# Antibody replacements against a gammaproteobacterial cytoplasmic protein

The target is a cytoplasmic protein from Gammaproteobacteria: MDRELAEKTSLLALKIGAAMDNNLALIKDGCSEQEFKNYQQATGKVMGELLTSFMNPIYEQHPSLKPKKMGGEYEVDPKIYK

The starting antibody Fv, numbered sequentially along each chain: VH: EVQLVQSGAEVKKPGASVKVSCKASGYTFTDYTMHWVRQAPGQGLEWIGYIYPDKSYTTYRRKFQGRVTMTADTSTSTVYMELSSLRSEDTAVYYCARAGDLNVFSFGFAYWGQGTLVTVSS VL: DVQVTQSPSSLSASVGDRVTITCRSSQSVDAFFGERGLSWYLHKPGKAPQLLIYEVSSRASGVPDRFSGSGSGTDFTLTISSLQPEDFATYYCQQTLWEPATFGQGTKVEIK

Backbone model:
Amino acid sequence: MDRELAEKTSLLALKIGAAMDNNLALIKDGCSEQEFKNYQQATGKVMGELLTSFMNPIYEQHPSLKPKKMGGEYEVDPKIYK
Amino acid sequence: EVQLVQSGAEVKKPGASVKVSCKASGYTFTDYTMHWVRQAPGQGLEWIGYIYPDKSYTTYRRKFQGRVTMTADTSTSTVYMELSSLRSEDTAVYYCARAGDLNVFSFGFAYWGQGTLVTVSS
Amino acid sequence: DVQVTQSPSSLSASVGDRVTITCRSSQSVDAFFGERGLSWYLHKPGKAPQLLIYEVSSRASGVPDRFSGSGSGTDFTLTISSLQPEDFATYYCQQTLWEPATFGQGTKVEIK
């Protein structure tokens, strides 16, 4: 994967992760404790797969795209997480 | 009940390697990251890195990169941390610690092993 | 690496005193995938660290109400509202939002 497409794919993965986490906060506020725990577990599995299958392969090919929060050097526009 | 049980104390010479085990029980082993933290005598806590047993994803603090290897055995629910090229300053208590929830990107460590003393001396 | 600095390095207090420990991070630890990665631990010699507070202000299971956490951005505080004899220990804050995860240098609390 060339760097330009890899950058777009990495940013998409970050947007997806933020959106899922934001939704889990809504579920926590609006659902029973049991339903929240079920979705917390489901969300966690998706986030783990996002890291291992989407994000990490990109950063192995293109280390310069690894976000600073993950120990890399890439500056992520905060709007990605909104 | 979540439990983390570590292997016993080790005494090593400089230049050797050590492999510390951490056997987990009471939860789905592949769902959580397992971290390693150490404390040298008279020092604070120092994070070493983590392994996510699902696909054996690892990340290590830069100062340990090249000397540390973390592995997981899902059949025994056990994580291993191997530290090579040991130096006297690697003398410390080594802890495994499990994250408090499933978020692979951020958490506190709710569950800790009992610690393993590794002594590096001539 | 994100630096985490605690203040004070040590203090002495009497049973019943209110104790405040501060933690400053060199980078904001607000939200990355929605989690605030600031925790507080109690550590006694010969024992594993014990999680007191996670996500800035949430008490871990079994932690007494006298322990509370607060703060945002780069500045965080652990408060012990009425110090008990069992509370003498070293306290650590930790950020886990930025790799590498980093601990403060510790605050030793001694009971007079």

All structures and outcomes here come from computational prediction, not from measurement.

## Round 1: Heavy-chain L to P at position 102, light-chain G to L at position 34

Problem: How do a stiffer CDR-H3 and a bulkier CDR-L1 fare?

Solution: Predicted affinity decreases sharply. Originally, heavy-chain L102 rests against target Q41 and G44, and light-chain G34 grazes target D21. The variant cannot be placed reliably, so contacts offer no explanation. The starting design remains the baseline.

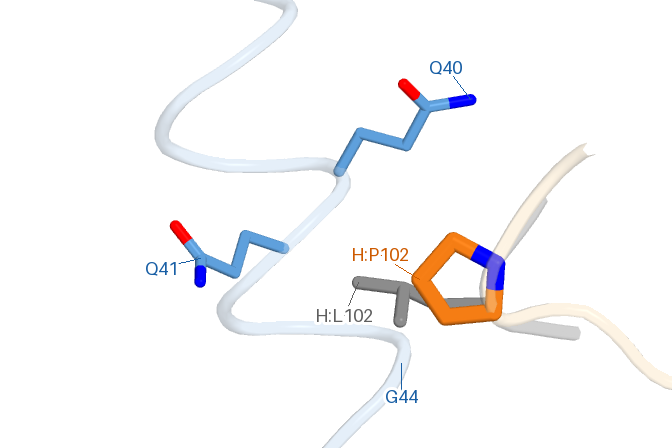
Heavy-chain L (gray) to P (orange) at position 102, overlaid on the earlier pose, with target Q40, Q41 and G44 (blue). Throughout, dashed lines are the polar contacts of just the one model drawn; the text follows the consensus of the predictions, so the two can differ.

## Round 2: Heavy-chain Y to N at position 52, F to H at position 105

Problem: Can more polar residues replace these CDR-H2 and CDR-H3 aromatics?

Solution: The pair is expected to reduce affinity greatly. Heavy-chain Y52 covers target G48 and T52, while heavy-chain F105 meets target M47, L51, M55 and M70. No dependable complex emerges, possibly because hydrophobic surface is lost.

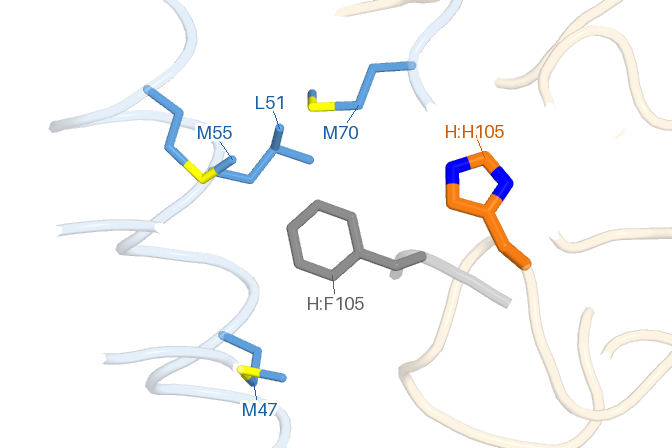
Heavy-chain F to H at position 105, overlaid on the earlier pose, with target M47, L51, M55 and M70.

## Round 3: Light-chain G to L at position 34, L to A at position 97

Problem: What if CDR-L1 gains a leucine and CDR-L3 loses one?

Solution: Predicted affinity increases. Light-chain L34 packs against target D21 and forms a backbone hydrogen bond to it, where glycine only grazed it. Light-chain position 97 skims target K69 either way, and heavy-chain K55 gains a hydrogen bond to target T52. The added packing may help, though neither replacement is isolated. Both enter the baseline.

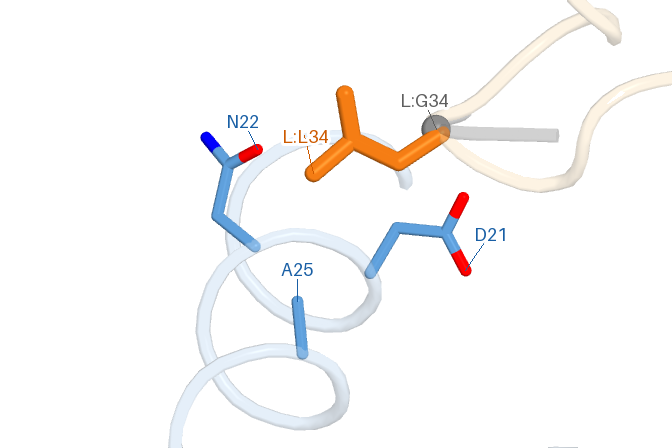
Light-chain G to L at position 34, with target D21, N22 and A25.

## Round 4: Heavy-chain Y to F at position 50, Y to A at position 57

Problem: What follows from trimming two CDR-H2 tyrosines?

Solution: Binding is much less likely, by the model. Heavy-chain Y57 lies against target L51 and N56, whereas alanine only brushes target T52 and N56. Heavy-chain position 50 stays marginal, so the missing ring is the likelier cause.

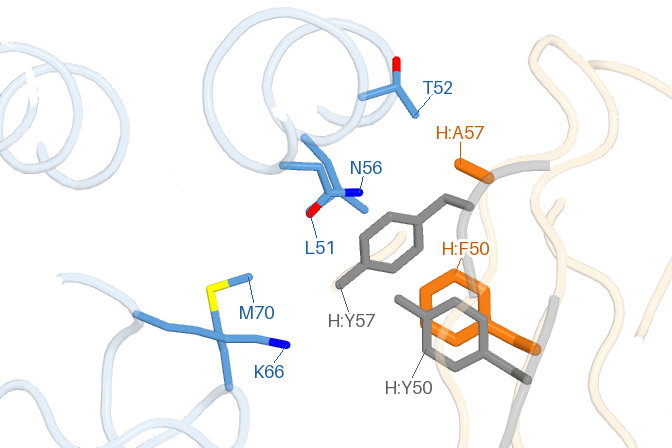
Heavy-chain Y to A at position 57 and Y to F at position 50, with target L51, T52 and N56.

## Round 5: Heavy-chain D to N at position 54, N to H at position 103

Problem: What comes of neutralizing a CDR-H2 acid while adding a CDR-H3 ring?

Solution: Predicted affinity is lower. Heavy-chain N54 removes a like charge near target E49, but heavy-chain H103 trades packing on target M47 for a faint touch on G44. Lost packing may outweigh the relieved repulsion.

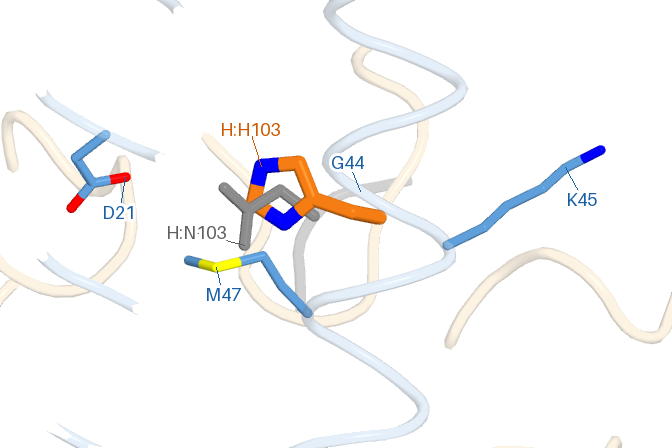
Heavy-chain N to H at position 103, with target G44 and M47.

## Round 6: Heavy-chain Y to W at position 57, light-chain D to K at position 30

Problem: How does a larger CDR-H2 ring combine with a CDR-L1 charge reversal?

Solution: The combination is predicted to diminish binding severely, and its placement is uncertain. Tryptophan may fit poorly where tyrosine meets target L51 and N56. The new lysine could also repel target K69, which light-chain D30 grazes.

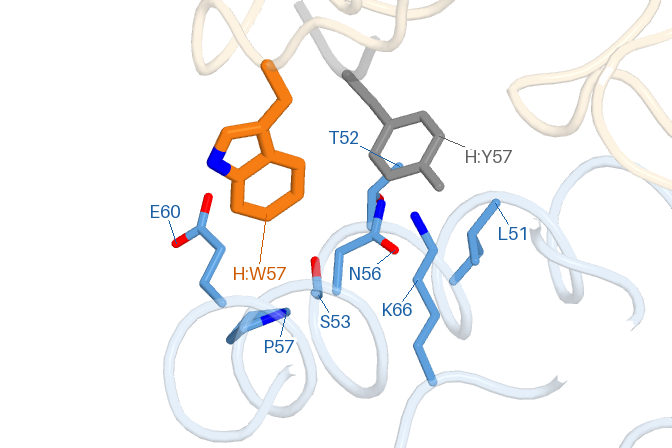
Heavy-chain Y to W at position 57, with target L51, T52 and N56.

## Round 7: Heavy-chain Y to L at position 52, light-chain L to G at position 34

Problem: Do smaller side chains suit these CDR-H2 and CDR-L1 sites?

Solution: Predicted affinity decreases. Heavy-chain L52 hardly reaches target G48 and T52, which tyrosine covers. Light-chain G34 keeps the backbone hydrogen bond to target D21 but loses the packing. Either loss could contribute.

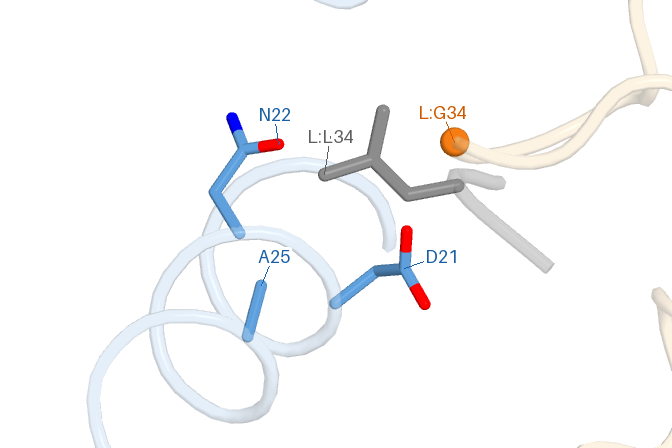
Light-chain L to G at position 34, with target D21, N22 and A25.

## Round 8: Heavy-chain F to W at position 105, light-chain L to Y at position 34

Problem: Do bigger side chains suit these CDR-H3 and CDR-L1 sites?

Solution: They are expected to reduce affinity. Heavy-chain W105 retains target M47 and M55 but loses L51. Light-chain Y34 packs against target D21 and A25 without the backbone hydrogen bond. Shape seems to matter more than bulk.

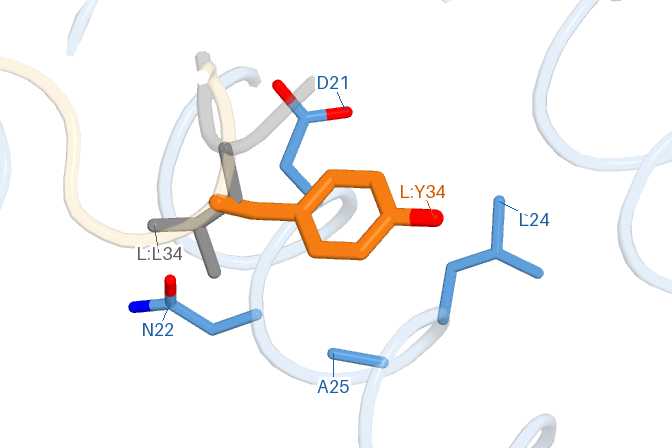
Light-chain L to Y at position 34, with target D21 and A25.

## Round 9: Heavy-chain Y to S at position 57, F to R at position 105

Problem: Can serine and arginine stand in for these rings?

Solution: Predicted affinity is far lower. Of target M47, L51 and M55, heavy-chain R105 keeps only L51, and its charge probably suits this hydrophobic patch poorly. Heavy-chain S57 loses target L51 and just brushes N56.

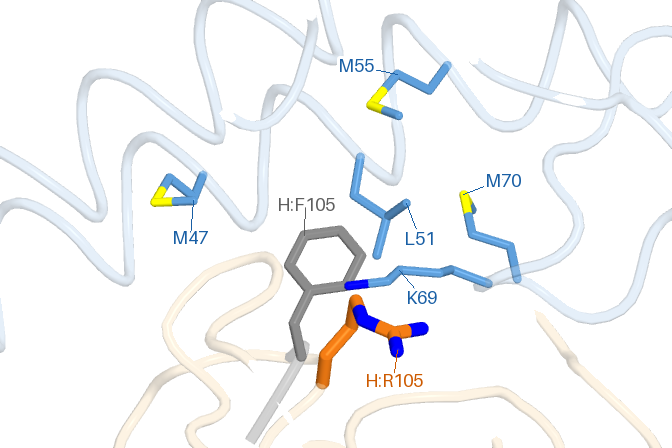
Heavy-chain F to R at position 105, with target M47, L51 and M55.

## Round 10: Heavy-chain Y to E at position 52, light-chain A to T at position 97

Problem: What do a CDR-H2 acid and a CDR-L3 hydroxyl bring?

Solution: By the model, the variant is far less likely to bind. Heavy-chain E52 exchanges packing on target G48 and T52 for a hydrogen bond to N56, and heavy-chain K55 loses its salt bridge with target E49. Light-chain position 97 still skims target K69, making glutamate the likelier cause.

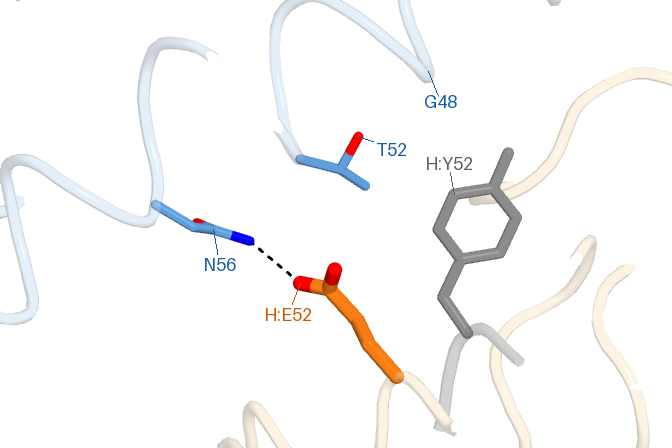
Heavy-chain Y to E at position 52, with target G48, T52 and N56.

## Round 11: Heavy-chain N to D at position 103, light-chain D to E at position 30

Problem: What if CDR-H3 gains an acid and a CDR-L1 acid lengthens?

Solution: Predicted affinity decreases steeply. Heavy-chain D103 loses asparagine's packing on target M47 and only grazes G44, perhaps because charge is costly beside methionine. Light-chain position 30 keeps its slight contact with target K69.

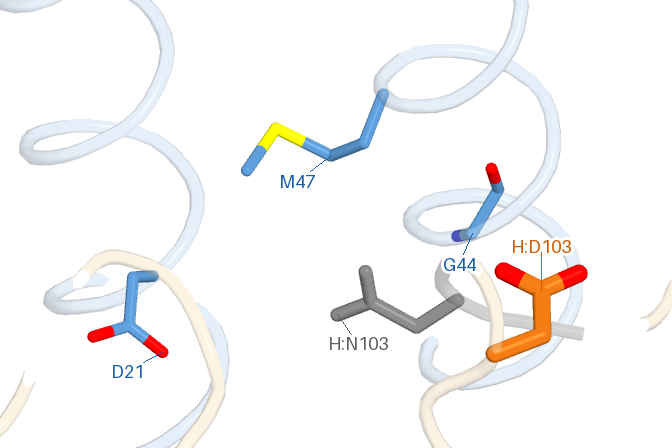
Heavy-chain N to D at position 103, with target D21, G44 and M47.

## Round 12: Heavy-chain Y to F at position 50, D to S at position 54

Problem: How does CDR-H2 respond to losing a ring hydroxyl and a charge?

Solution: This is predicted to diminish binding. Heavy-chain F50 loses a faint contact with target L51. Heavy-chain S54 removes the like charge near target E49, but neighboring heavy-chain K55 loses hydrogen bonds to target T52 and S53, suggesting a loop shift.

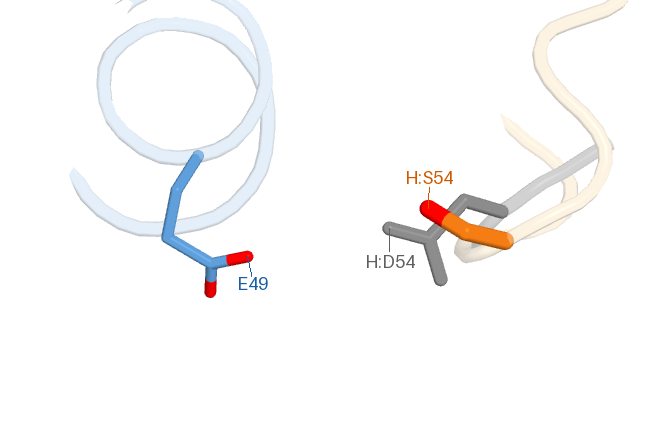
Heavy-chain D to S at position 54, with target E49.

## Round 13: Heavy-chain D to H at position 101, light-chain W to Y at position 98

Problem: What happens with histidine in CDR-H3 and a smaller CDR-L3 ring?

Solution: Predicted affinity is lower. Light-chain Y98 keeps target K69 but loses K68, while heavy-chain position 101 grazes target Q40 either way. Heavy-chain K55 again loses both hydrogen bonds. These contacts do not single out either replacement.

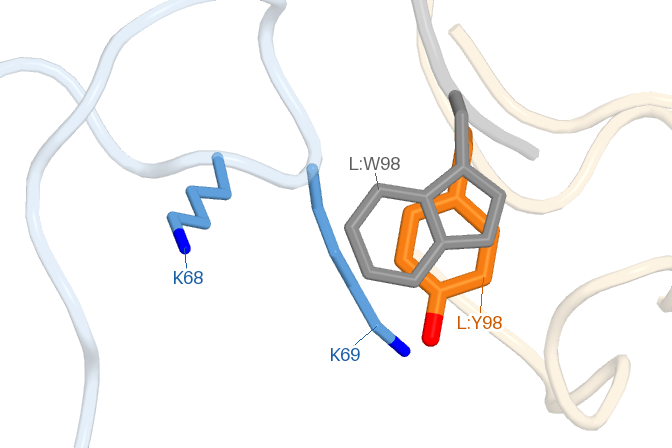
Light-chain W to Y at position 98, with target K68 and K69.

## Round 14: Heavy-chain L to I at position 102, light-chain W to Y at position 98

Problem: What if that same tyrosine accompanies a CDR-H3 isoleucine?

Solution: The pair is expected to enhance affinity. Heavy-chain I102 spreads across target Q41, G44 and K45, where the baseline's leucine packs only against Q41. Light-chain Y98 again loses target K68, so isoleucine's fit along the helix plausibly explains the gain. Both replacements join the baseline.

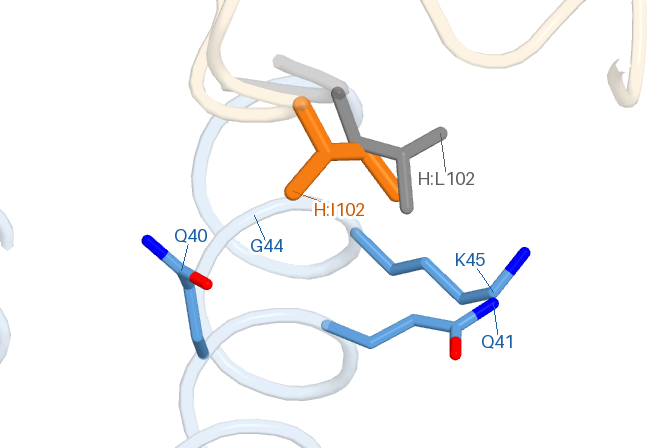
Heavy-chain L to I at position 102, with target Q41, G44 and K45.

## Round 15: Heavy-chain Y to F at position 50, Y to S at position 52

Problem: Can phenylalanine and serine replace these CDR-H2 tyrosines?

Solution: Predicted affinity decreases greatly, with no trustworthy pose. In the baseline, heavy-chain Y50 scarcely meets target L51, while heavy-chain Y52 covers target G48 and T52. Serine is probably too small to provide that cover.

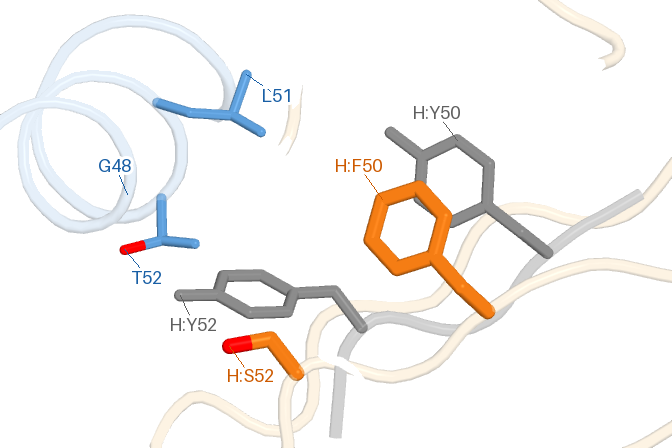
Heavy-chain Y to S at position 52 and Y to F at position 50, with target G48, L51 and T52.

## Round 16: Heavy-chain N to Y at position 103, light-chain R to S at position 36

Problem: What results from adding a CDR-H3 ring and removing a CDR-L1 charge?

Solution: The model makes binding much less likely and finds no reliable arrangement. Tyrosine may crowd the site where heavy-chain N103 meets target M47. Light-chain R36 has no stable target contact but could matter indirectly.

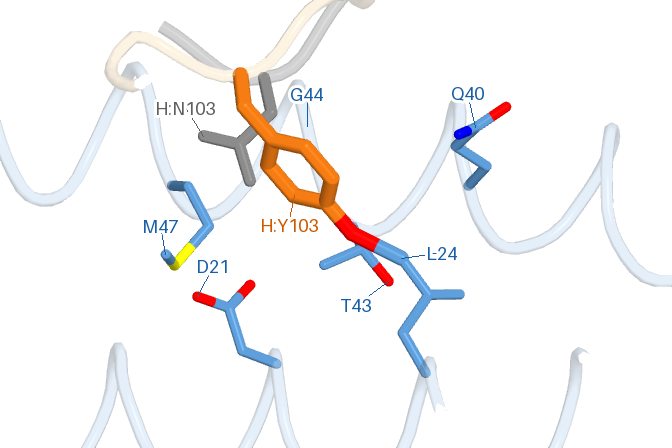
Heavy-chain N to Y at position 103, with target D21, G44 and M47.

## Round 17: Heavy-chain I to P at position 102, light-chain A to P at position 101

Problem: How do prolines in CDR-H3 and CDR-L3 fare?

Solution: They are predicted to boost binding, and both enter the baseline. Packing at heavy-chain position 102 shifts from target Q41, G44 and K45 to Q40 and Q41. Light-chain position 101 has no stable target contact either way. Elsewhere, heavy-chain Y57 gains target T52, light-chain F32 gains target L14, and light-chain D30 forms a backbone hydrogen bond to target K69, though light-chain F33 loses target M47. The prolines may settle the loops favorably.

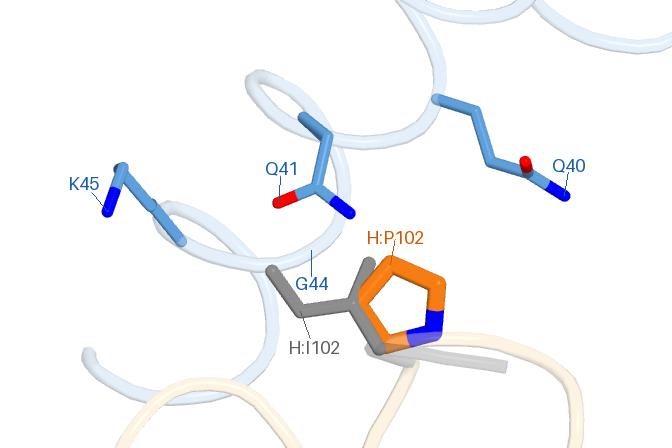
Heavy-chain I to P at position 102, with target Q40, Q41, G44 and K45.

## The final design

Round 17 gives the best design, with predicted affinity far above the start: VH: EVQLVQSGAEVKKPGASVKVSCKASGYTFTDYTMHWVRQAPGQGLEWIGYIYPDKSYTTYRRKFQGRVTMTADTSTSTVYMELSSLRSEDTAVYYCARAGDPNVFSFGFAYWGQGTLVTVSS VL: DVQVTQSPSSLSASVGDRVTITCRSSQSVDAFFLERGLSWYLHKPGKAPQLLIYEVSSRASGVPDRFSGSGSGTDFTLTISSLQPEDFATYYCQQTAYEPPTFGQGTKVEIK

It carries heavy-chain P102 and light-chain L34, A97, Y98 and P101. The first two together sharply lower predicted affinity in round 1, so their effect appears to depend on context.

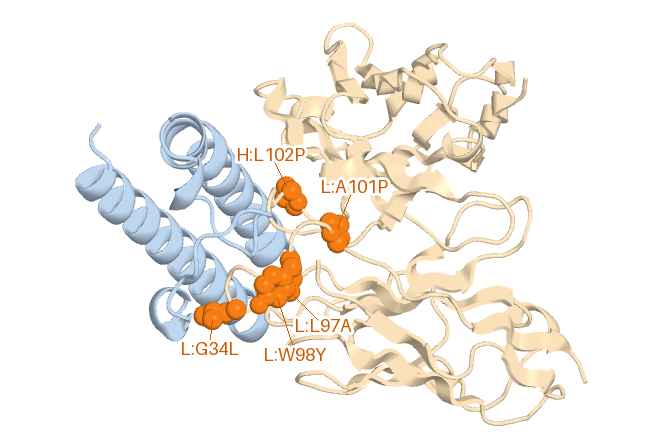
The final complex, with the target pale blue, the binder pale orange and side chains that differ from the start as orange spheres.

## What does this target want from a binder?

The predictions favor aromatic heavy-chain Y52, Y57 and F105, with hydrophobic V104, over the target's helical surface at M47, G48, L51, T52 and M55. They also favor small, neutral heavy-chain N103, positive heavy-chain K55 opposite target E49 and, in a suitable background, isoleucine or proline at heavy-chain position 102.

Hydrophobic light-chain F32, F33 and L34 cover the target helix from L14 to N22. Light-chain Y98 and E99 hold target K69 through packing and a backbone hydrogen bond, respectively.

Since replacements come in pairs, individual lessons are inferences. The predictions argue against shrinking, enlarging or charging the three heavy-chain aromatics, adding bulk or charge at heavy-chain position 103, and removing heavy-chain D54 merely because it sits near a like charge.